# Reading a nanobody interface on a YD repeat-containing protein

The target is a YD repeat-containing protein from Rhodobacterales: MSNIWTCDGDAAGEQWMGLFNAAGISRVRKVDREFQWLETILMNPVRTERMIVPAPDPENITELLETGADTYDFTIEQPDGSFERYVGYDRLTGDTTVIDDVVLDNTAYAYDVVNEAGEIVRSREGRQFISRDLRIFLFGESWDKSTPENVFSALPVEFLELGEVGFFPNQPLYDCGATMSSYEVSQ

The binder starts as this nanobody: QLQLVESGGGLVQAGGSLRLSCTASGFTAFMGWFRQGPGKEREFVASIFRIDDSTNYADSVKGRFTISRDNAKNTLYLQMNSLKSEDTAVYYCAATTSPKGLVRTRPDDFDYWGKGTRVTVSS

The predicted pose of the binder on its target:
């Protein structure tokens, strides 16, 4: 499950995402209008990851939607002060998917994560969805490139708005409003 | 500093085959092969995008040459089959660490270059 919200003090197009697992909230991520990972707060224990701004080739939803592809090259500072570089792309497949009356564009992605020594520490491939209206990615499927048979899946099945049964607003402190809840089927 | 080391060049008869290798000392997003014949500019031969293994080939080599890589060895290969006298050149391994553009076919698209390995195709 995930919750999406906005806060009045944030820049236009910035959004927060709360991601949940069976043990409760696992992370909170702030993204901008282009879906750059500005800040991630990991839970249990609380730790912070932060994107290094400016990136050489930041994530760019505008480019993806206009041209069908977006390459990215950006660095995240880890909680221990080390750096991980994300190098990859998103691509529109040309297909759309309707889930709970919401029309989504299908995407494919691949990326490598590179440490400070220039070594690849993980490689991910997968499929996602993009909401044009919300300018967010929704998870679908992913796998490590070295073990493609081990697919992790969390496909969206239901979207909820304020006032619907099962809507779970994450009530952040100070001037924030819930936008959407997303429920997934995990494997 | 990223370094590229080619090997596998030599003398071969027309219709023969060679396999070139290039080992990179670190991460690459794109790798490729270029060649320079006598008195000519460097020309594109083939490239591979490491992230998804997608490939591109010059028309003059399409169907005869195959680019591939071994991720465990951080090594790029060029399998050259049905060699012709016009394939005679110094072959250069090239790389960049940027994924930008998704397709890299020009010398200016690559930041790092090997010293080259000579291929001579005798008639």
């Amino acid at each position: 499950m995930s919750n999406i919200w906005t806060c009045d003090g944030d820049a236009a197009g910035e959004q927060w995402m709360g991601l949940f697992n069976a043990a409760g909230i696992s992370r909170v991520r702030k993204v901008d209008r282009e879906f750059q990972w500005l800040e991630t707060i990991l839970m249990n224990p609380v730790r912070t990851e932060r994107m290094i701004v400016p990136a050489p080739d930041p994530e760019n939803i505008t480019e993806l939607l206009e041209t069908g592809a977006d390459t990215y090259d950006f660095t995240i500072e880890q909680p221990d002060g080390s750096f991980e570089r994300y190098v990859g792309y998103d691509r529109l497949t040309g297909d759309t998917t309707v889930i709970d009356d919401v029309v989504l564009d299908n995407t494919a992605y691949a990326y490598d994560v590179v440490n400070e020594a220039g070594e690849i520490v993980r490689s991910r491939e997968g499929r996602q969805f993009i909401s044009r209206d919300l300018r967010i990615f929704l998870f679908g499927e992913s796998w490590d490139k070295s073990t493609p048979e081990n697919v992790f899946s969390a496909l969206p099945v239901e979207f909820l708005e304020l006032g619907e049964v099962g809507f779970f607003p994450n009530q952040p402190l100070y001037d924030c409003g819930a936008t959407m809840s997303s429920y997934e089927v995990s494997q | 500093q990223l370094q590229l080391v080619e090997s596998g060049g030599g003398l071969v008869q027309a219709g023969g085959s060679l396999r070139l290798s290039c080992t990179a000392s670190g991460f690459t997003a794109f790798m490729g092969w270029f060649r320079q014949g006598p008195g000519k500019e460097r020309e594109f031969v083939a490239s591979i995008f490491r992230i998804d293994d997608s490939t591109n080939y010059a028309d003059s080599v399409k169907g005869r040459f195959t680019i591939s890589r071994d991720n465990a060895k951080n090594t790029l290969y060029l399998q050259m089959n049905s060699l012709k006298s016009e394939d005679t050149a110094v072959y250069y391994c090239a790389a960049t660490t940027s994924p930008k553009g998704l397709v890299r076919t020009r010398p200016d698209d690559f930041d790092y270059w090997g010293k080259g390995t000579r291929v001579t195709v005798s008639s």

The site lies mostly on target strands, where V87, Y89, A110 and V114 offer nonpolar surface among the polar T71, D73, R85 and D112. Target loops add I120 and K145. The nanobody meets this site with F27 from CDR1, residues 49 to 52 around CDR2, and T97, P99 and L102 from CDR3. Numbering is sequential along each chain and follows no antibody scheme.

All structures and outcomes here are model predictions, and none has been measured. Each mutant is made from, and compared with, the best design so far, called the template.

## CDR3 and the contact with target Y89

V103 of CDR3 has no stable contact with the target, so what should we expect of V103S? The change is predicted to boost binding, and this mutant becomes the template. Serine makes no lasting contact either, but binder S98 gains a hydrogen bond to target D73 as P99 loses touch with it. Binder F27 and I51 also reach target R85 and G88, respectively. A small polar residue may let the loop settle differently.

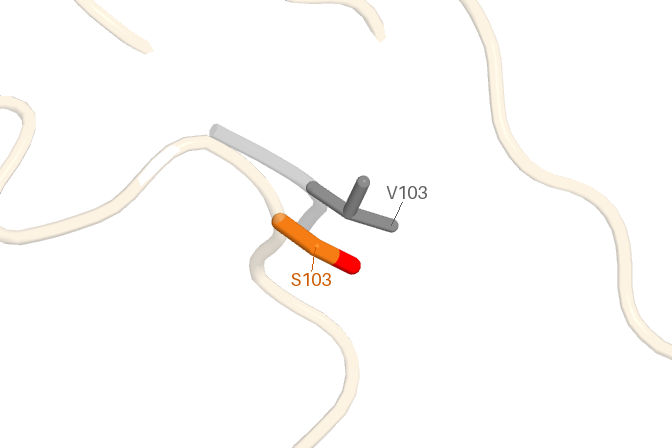
V103S, with the old side chain in gray and the new in orange; target residues, blue in these close-ups, are too distant to be drawn here. Throughout, dashed lines are the polar contacts of just the one model drawn; the discussion ignores those that don't recur across predictions.

Binder K100 makes backbone hydrogen bonds with target D57 and T71. What does K100R, which keeps the positive charge, do? It is predicted to diminish binding sharply, so lysine stays. The mutant cannot be placed reliably on the target, which leaves no contacts to explain why.

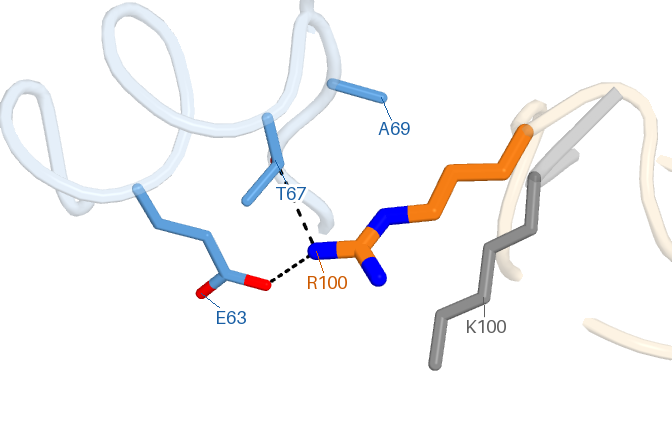
K100R, with the old binder laid onto the new pose, near target E63, T67 and A69.

In CDR2, D52 rests against target Y89. How does D52M fare? A boost in binding is predicted, and M52 joins S103 in the template. Methionine lies against the same tyrosine, and its flexible, nonpolar chain probably suits an aromatic ring better than a carboxylate does. Its neighbors adjust: binder F49 gains target T71, I51 leaves target V87 and G88, and L102 leaves Y89.

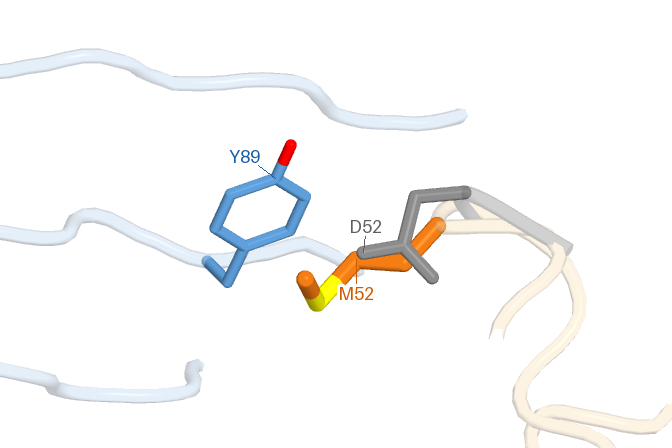
D52M beside target Y89.

Binder R104 has no regular partner on the target. What comes of trimming it with R104A? This is predicted to boost binding and is carried forward. Alanine also stays clear of the target, yet binder D53 gains a salt bridge to target K145, T97 a hydrogen bond to target R85, and P99 a backbone hydrogen bond to target T71. Binder F49 and L102 let go of T71, and K100 loses its bond to target D57. The benefit seems indirect, perhaps arising from how the loops sit.

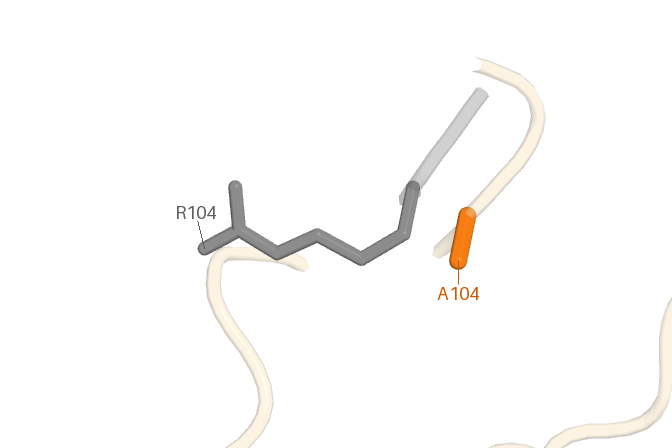
R104A, with no target residue near enough to draw.

## Where CDR3 meets target T71 and D73

Besides making that backbone bond, binder P99 nestles against target T71 and V87. What if P99L puts a larger nonpolar group there? Predicted binding is greatly diminished, and the template keeps proline. Leucine touches both residues and adds target Y72, but the backbone bond disappears, and binder F49 trades target Y89 for T71. Proline's ring may hold the loop in a shape that extra surface cannot replace.

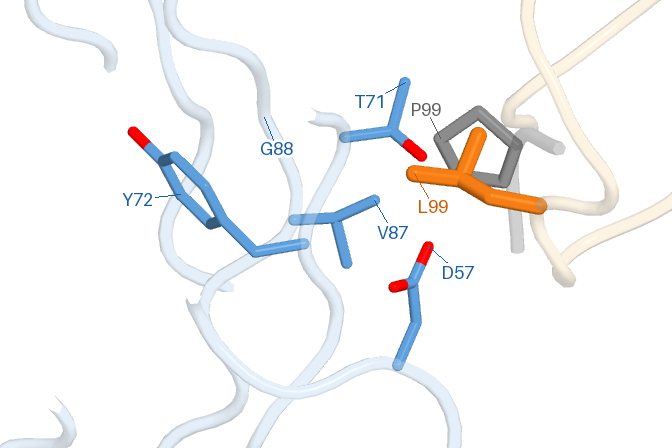
P99L among target D57, T71, Y72, V87 and G88.

Binder S98 sits against target D73 and hydrogen-bonds to it. How does S98K, offering that acid a positive charge, turn out? It is predicted to diminish binding severely and is dropped. Lysine only grazes target D73 and R85, forming no salt bridge, while binder P99 and G101 lose their backbone bonds to target T71. The chain is probably too long for this close approach, and R85 may repel it.

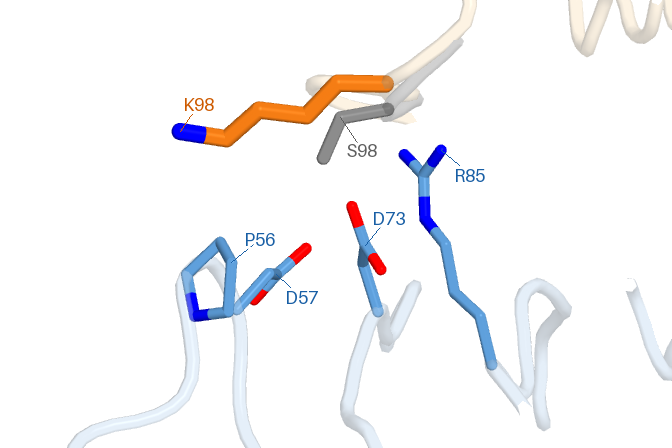
S98K near target P56, D57, D73 and R85.

Binder L102 now leans on target A69, Y89 and R91. Does L102M make a difference? Predicted binding is essentially unchanged, so leucine remains. Methionine keeps A69 and Y89 and exchanges R91 for target T71, while binder D53 loses its salt bridge and P99 its backbone bond. A flexible nonpolar chain of similar size appears to do much the same job.

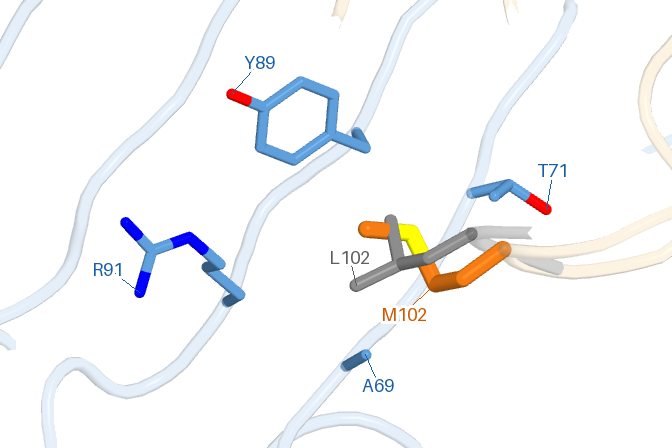
L102M with target A69, T71, Y89 and R91.

## CDR1 and CDR2 around target D112

Binder I51 lies against target Y89, A110, Y111 and D112, with a backbone hydrogen bond to target K145. What happens with I51R? The prediction is for strongly diminished binding, and isoleucine stays. Arginine does form salt bridges with target D112 and E125. However, it brings positive charge close to K145 and gives up Y111 and the backbone bond, while binder D53 loses its own bridge to K145. The new ion pairs apparently cannot pay for disturbing a compact nonpolar fit.

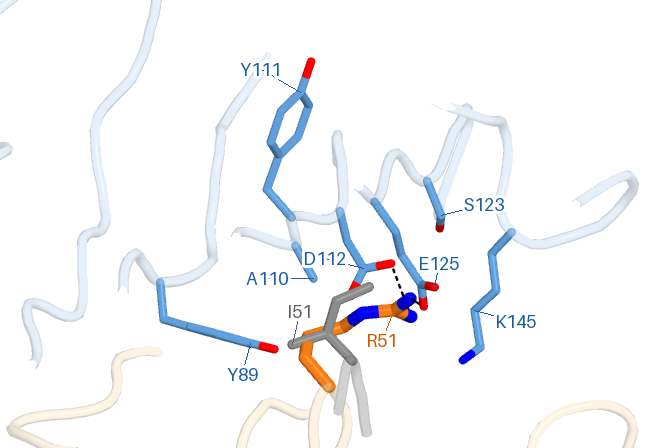
I51R amid target Y89, A110, Y111, D112, E125 and K145.

In CDR1, F27 covers target V87, D112, V114 and I120. How does the smaller, more polar ring of F27H compare? It is predicted to diminish binding and is not kept. Histidine retains the nonpolar partners and hydrogen-bonds to D112, but binder R50 leaves I120, and T97 and G101 lose hydrogen bonds to the target. This largely hydrophobic patch likely prefers a larger, greasier ring.

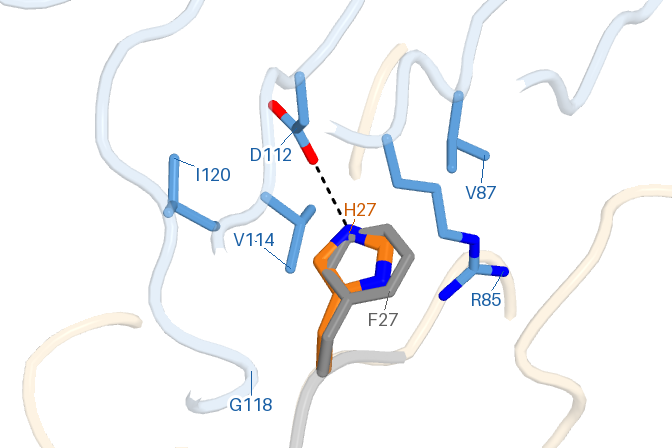
F27H with target V87, D112, V114 and I120.

Next door, binder G26 makes no persistent target contact. What follows from G26S? Binding is predicted to diminish greatly, so glycine is retained. No dependable bound arrangement emerges, and contacts offer no explanation. Possibly CDR1 needs backbone angles here that glycine adopts most easily.

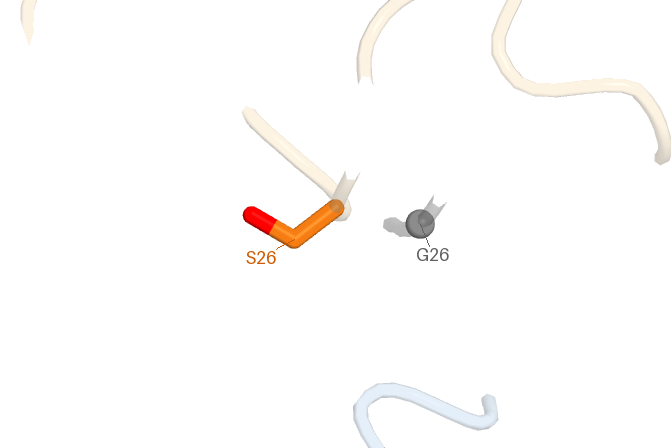
G26S, with no target residue close enough to show.

## The CDR3 residues by target D73 and V87

Binder S98 has its hydrogen bond to target D73, with target R85 nearby. What does the short acid of S98D do there? It is predicted to diminish binding heavily and is set aside. The mutant's position on the target is uncertain. Repulsion from D73 is plausible, though the lysine result suggests that losing serine's small hydroxyl side chain matters whichever charge replaces it.

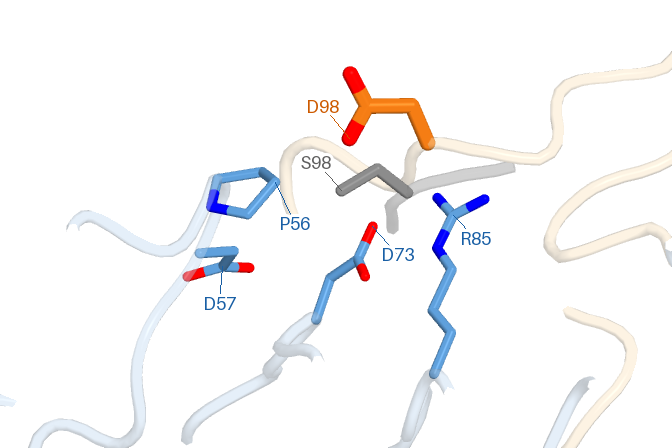
S98D near target P56, D57, D73 and R85.

And what of P99F, an aromatic ring where the binder's proline meets target T71 and V87? Predicted binding is much diminished, leaving the template as it is. No trustworthy complex is obtained, so we can only infer that added bulk, a looser backbone or both are responsible.

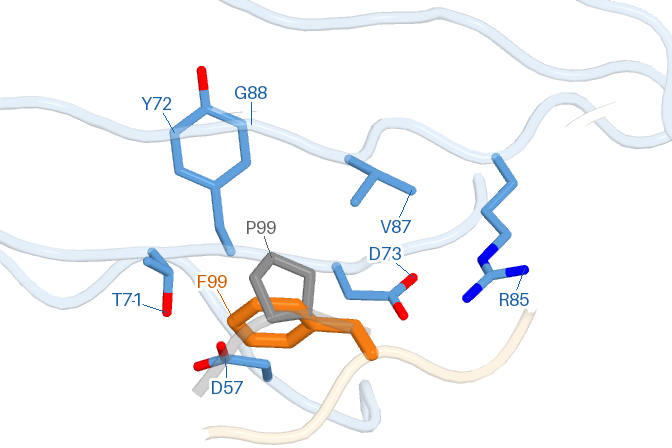
P99F among target T71, Y72, D73, R85 and V87.

## The nonpolar surface around target V87 and Y89

F27Y adds a hydroxyl to the binder ring that spans target V87, D112, V114 and I120. Does that matter? The change is predicted to leave binding about where it is, and phenylalanine stays. Tyrosine preserves all those contacts and adds a hydrogen bond to D112, while binder G101 loses its backbone bond to target T71. Histidine and tyrosine both bond to D112 without a net gain, which suggests that the six-membered hydrophobic ring is what counts.

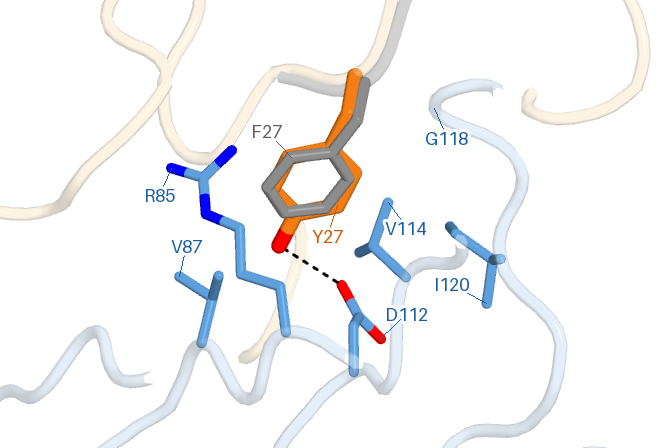
F27Y with target V87, D112, V114 and I120.

How does I51F fare, enlarging the binder residue that contacts target Y89, A110, Y111 and D112 without charging it? Diminished binding is predicted, and the change is discarded. Phenylalanine keeps those partners and extends to target V87 and G88. Yet the backbone bond to target K145 goes, as does binder D53's salt bridge. Arginine costs the same links, so a larger residue probably shifts CDR2 away from K145.

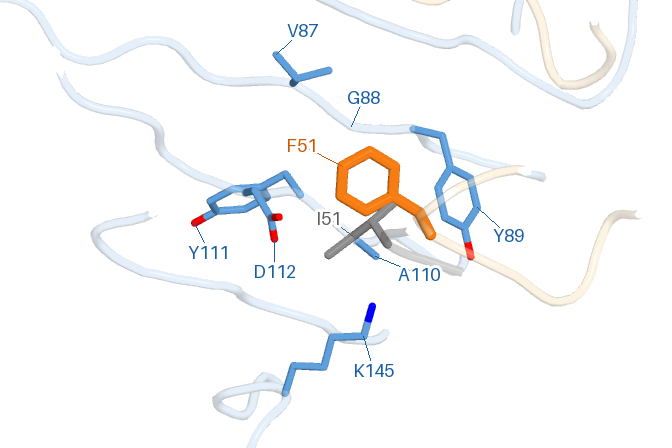
I51F amid target V87, G88, Y89, A110, Y111, D112 and K145.

Where binder L102 meets target A69, Y89 and R91, what is the effect of L102W? It is predicted to diminish binding steeply, so leucine holds its place. Tryptophan touches target A69, T71 and Y89, just as methionine does, so its own partners do not explain the difference. Its bulk may displace CDR2, since binder F49 loses Y89, R50 loses target I120, and D53 loses its salt bridge.

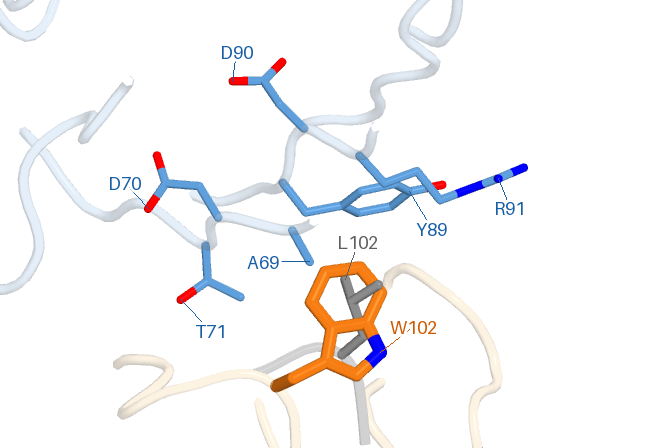
L102W with target A69, T71, Y89 and R91.

## The CDR3 backbone along target T71

Binder P99 touches target T71 and V87 and has a backbone bond to T71. What if P99A makes it smaller? The change is predicted to diminish binding drastically and is not adopted. The mutant finds no well-defined placement. Since alanine, leucine and phenylalanine all fare poorly, excess size cannot be the whole story, and proline's constraint on the backbone is the likelier common factor.

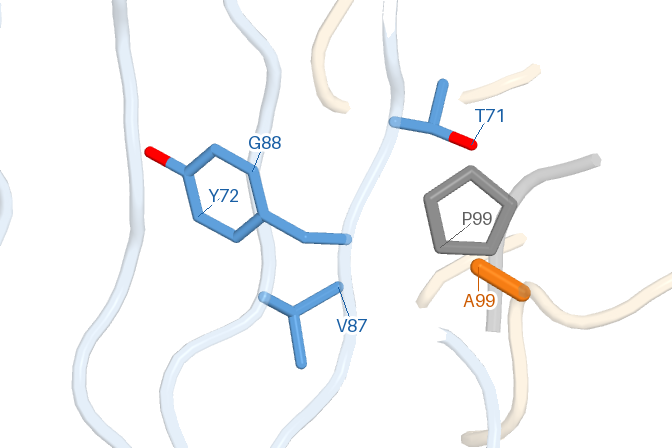
P99A beside target T71, Y72, V87 and G88.

Binder S98 offers target D73 a hydroxyl. What happens when S98Y carries that group on a ring? Predicted binding is again greatly diminished, and serine stays. Tyrosine touches D73 without hydrogen-bonding to it. Binder T97 loses a hydrogen bond to target R85, and P99 and G101 lose their backbone bonds to target T71. The hydroxyl seems useful only when held close to the backbone.

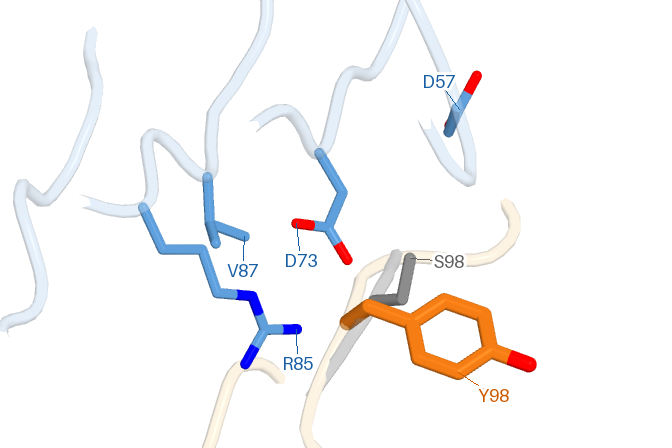
S98Y near target D57, D73, R85 and V87.

## The whole interface

The best design is V103S + D52M + R104A. Together these changes are predicted to boost binding greatly over the start, and the interface is modelled with confidence.

Its sequence is: QLQLVESGGGLVQAGGSLRLSCTASGFTAFMGWFRQGPGKEREFVASIFRIMDSTNYADSVKGRFTISRDNAKNTLYLQMNSLKSEDTAVYYCAATTSPKGLSATRPDDFDYWGKGTRVTVSS

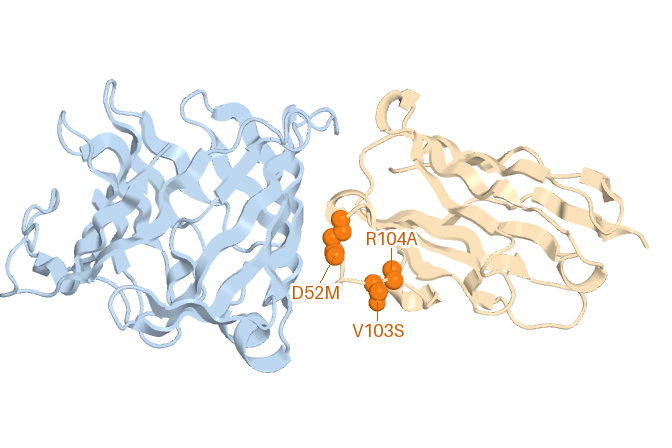
The final complex, with the target in pale blue, the binder in pale orange and the side chains changed by V103S + D52M + R104A as orange spheres.

What does this target want from a binder? The predictions favor nonpolar side chains of well-matched size. That means phenylalanine or tyrosine at binder position 27, over target V87, V114 and I120, and isoleucine at 51, against target Y89 and A110. Around Y89, which binder F49 also touches, they favor methionine over aspartate at 52, and leucine or methionine at 102. Salt bridges from binder R50 and D53 to target D112 and K145 complete this region, although no mutant tests those binder residues directly.

In CDR3, the predictions favor keeping S98 for its short hydrogen bond to target D73, along with P99 and K100, in a loop that bonds through its backbone to target T71 and R85. Just beyond the contacts, they prefer the small S103 and A104 to valine and arginine.

They disfavor added bulk at binder positions 51, 98 and 102, arginine at 51, either charge at 98, histidine at 27, and every tested replacement for P99. Even the mild-looking G26S and K100R are predicted to be costly. A new salt bridge or a wider contact patch therefore has to be weighed against the loop shape and hydrogen bonds it may disturb.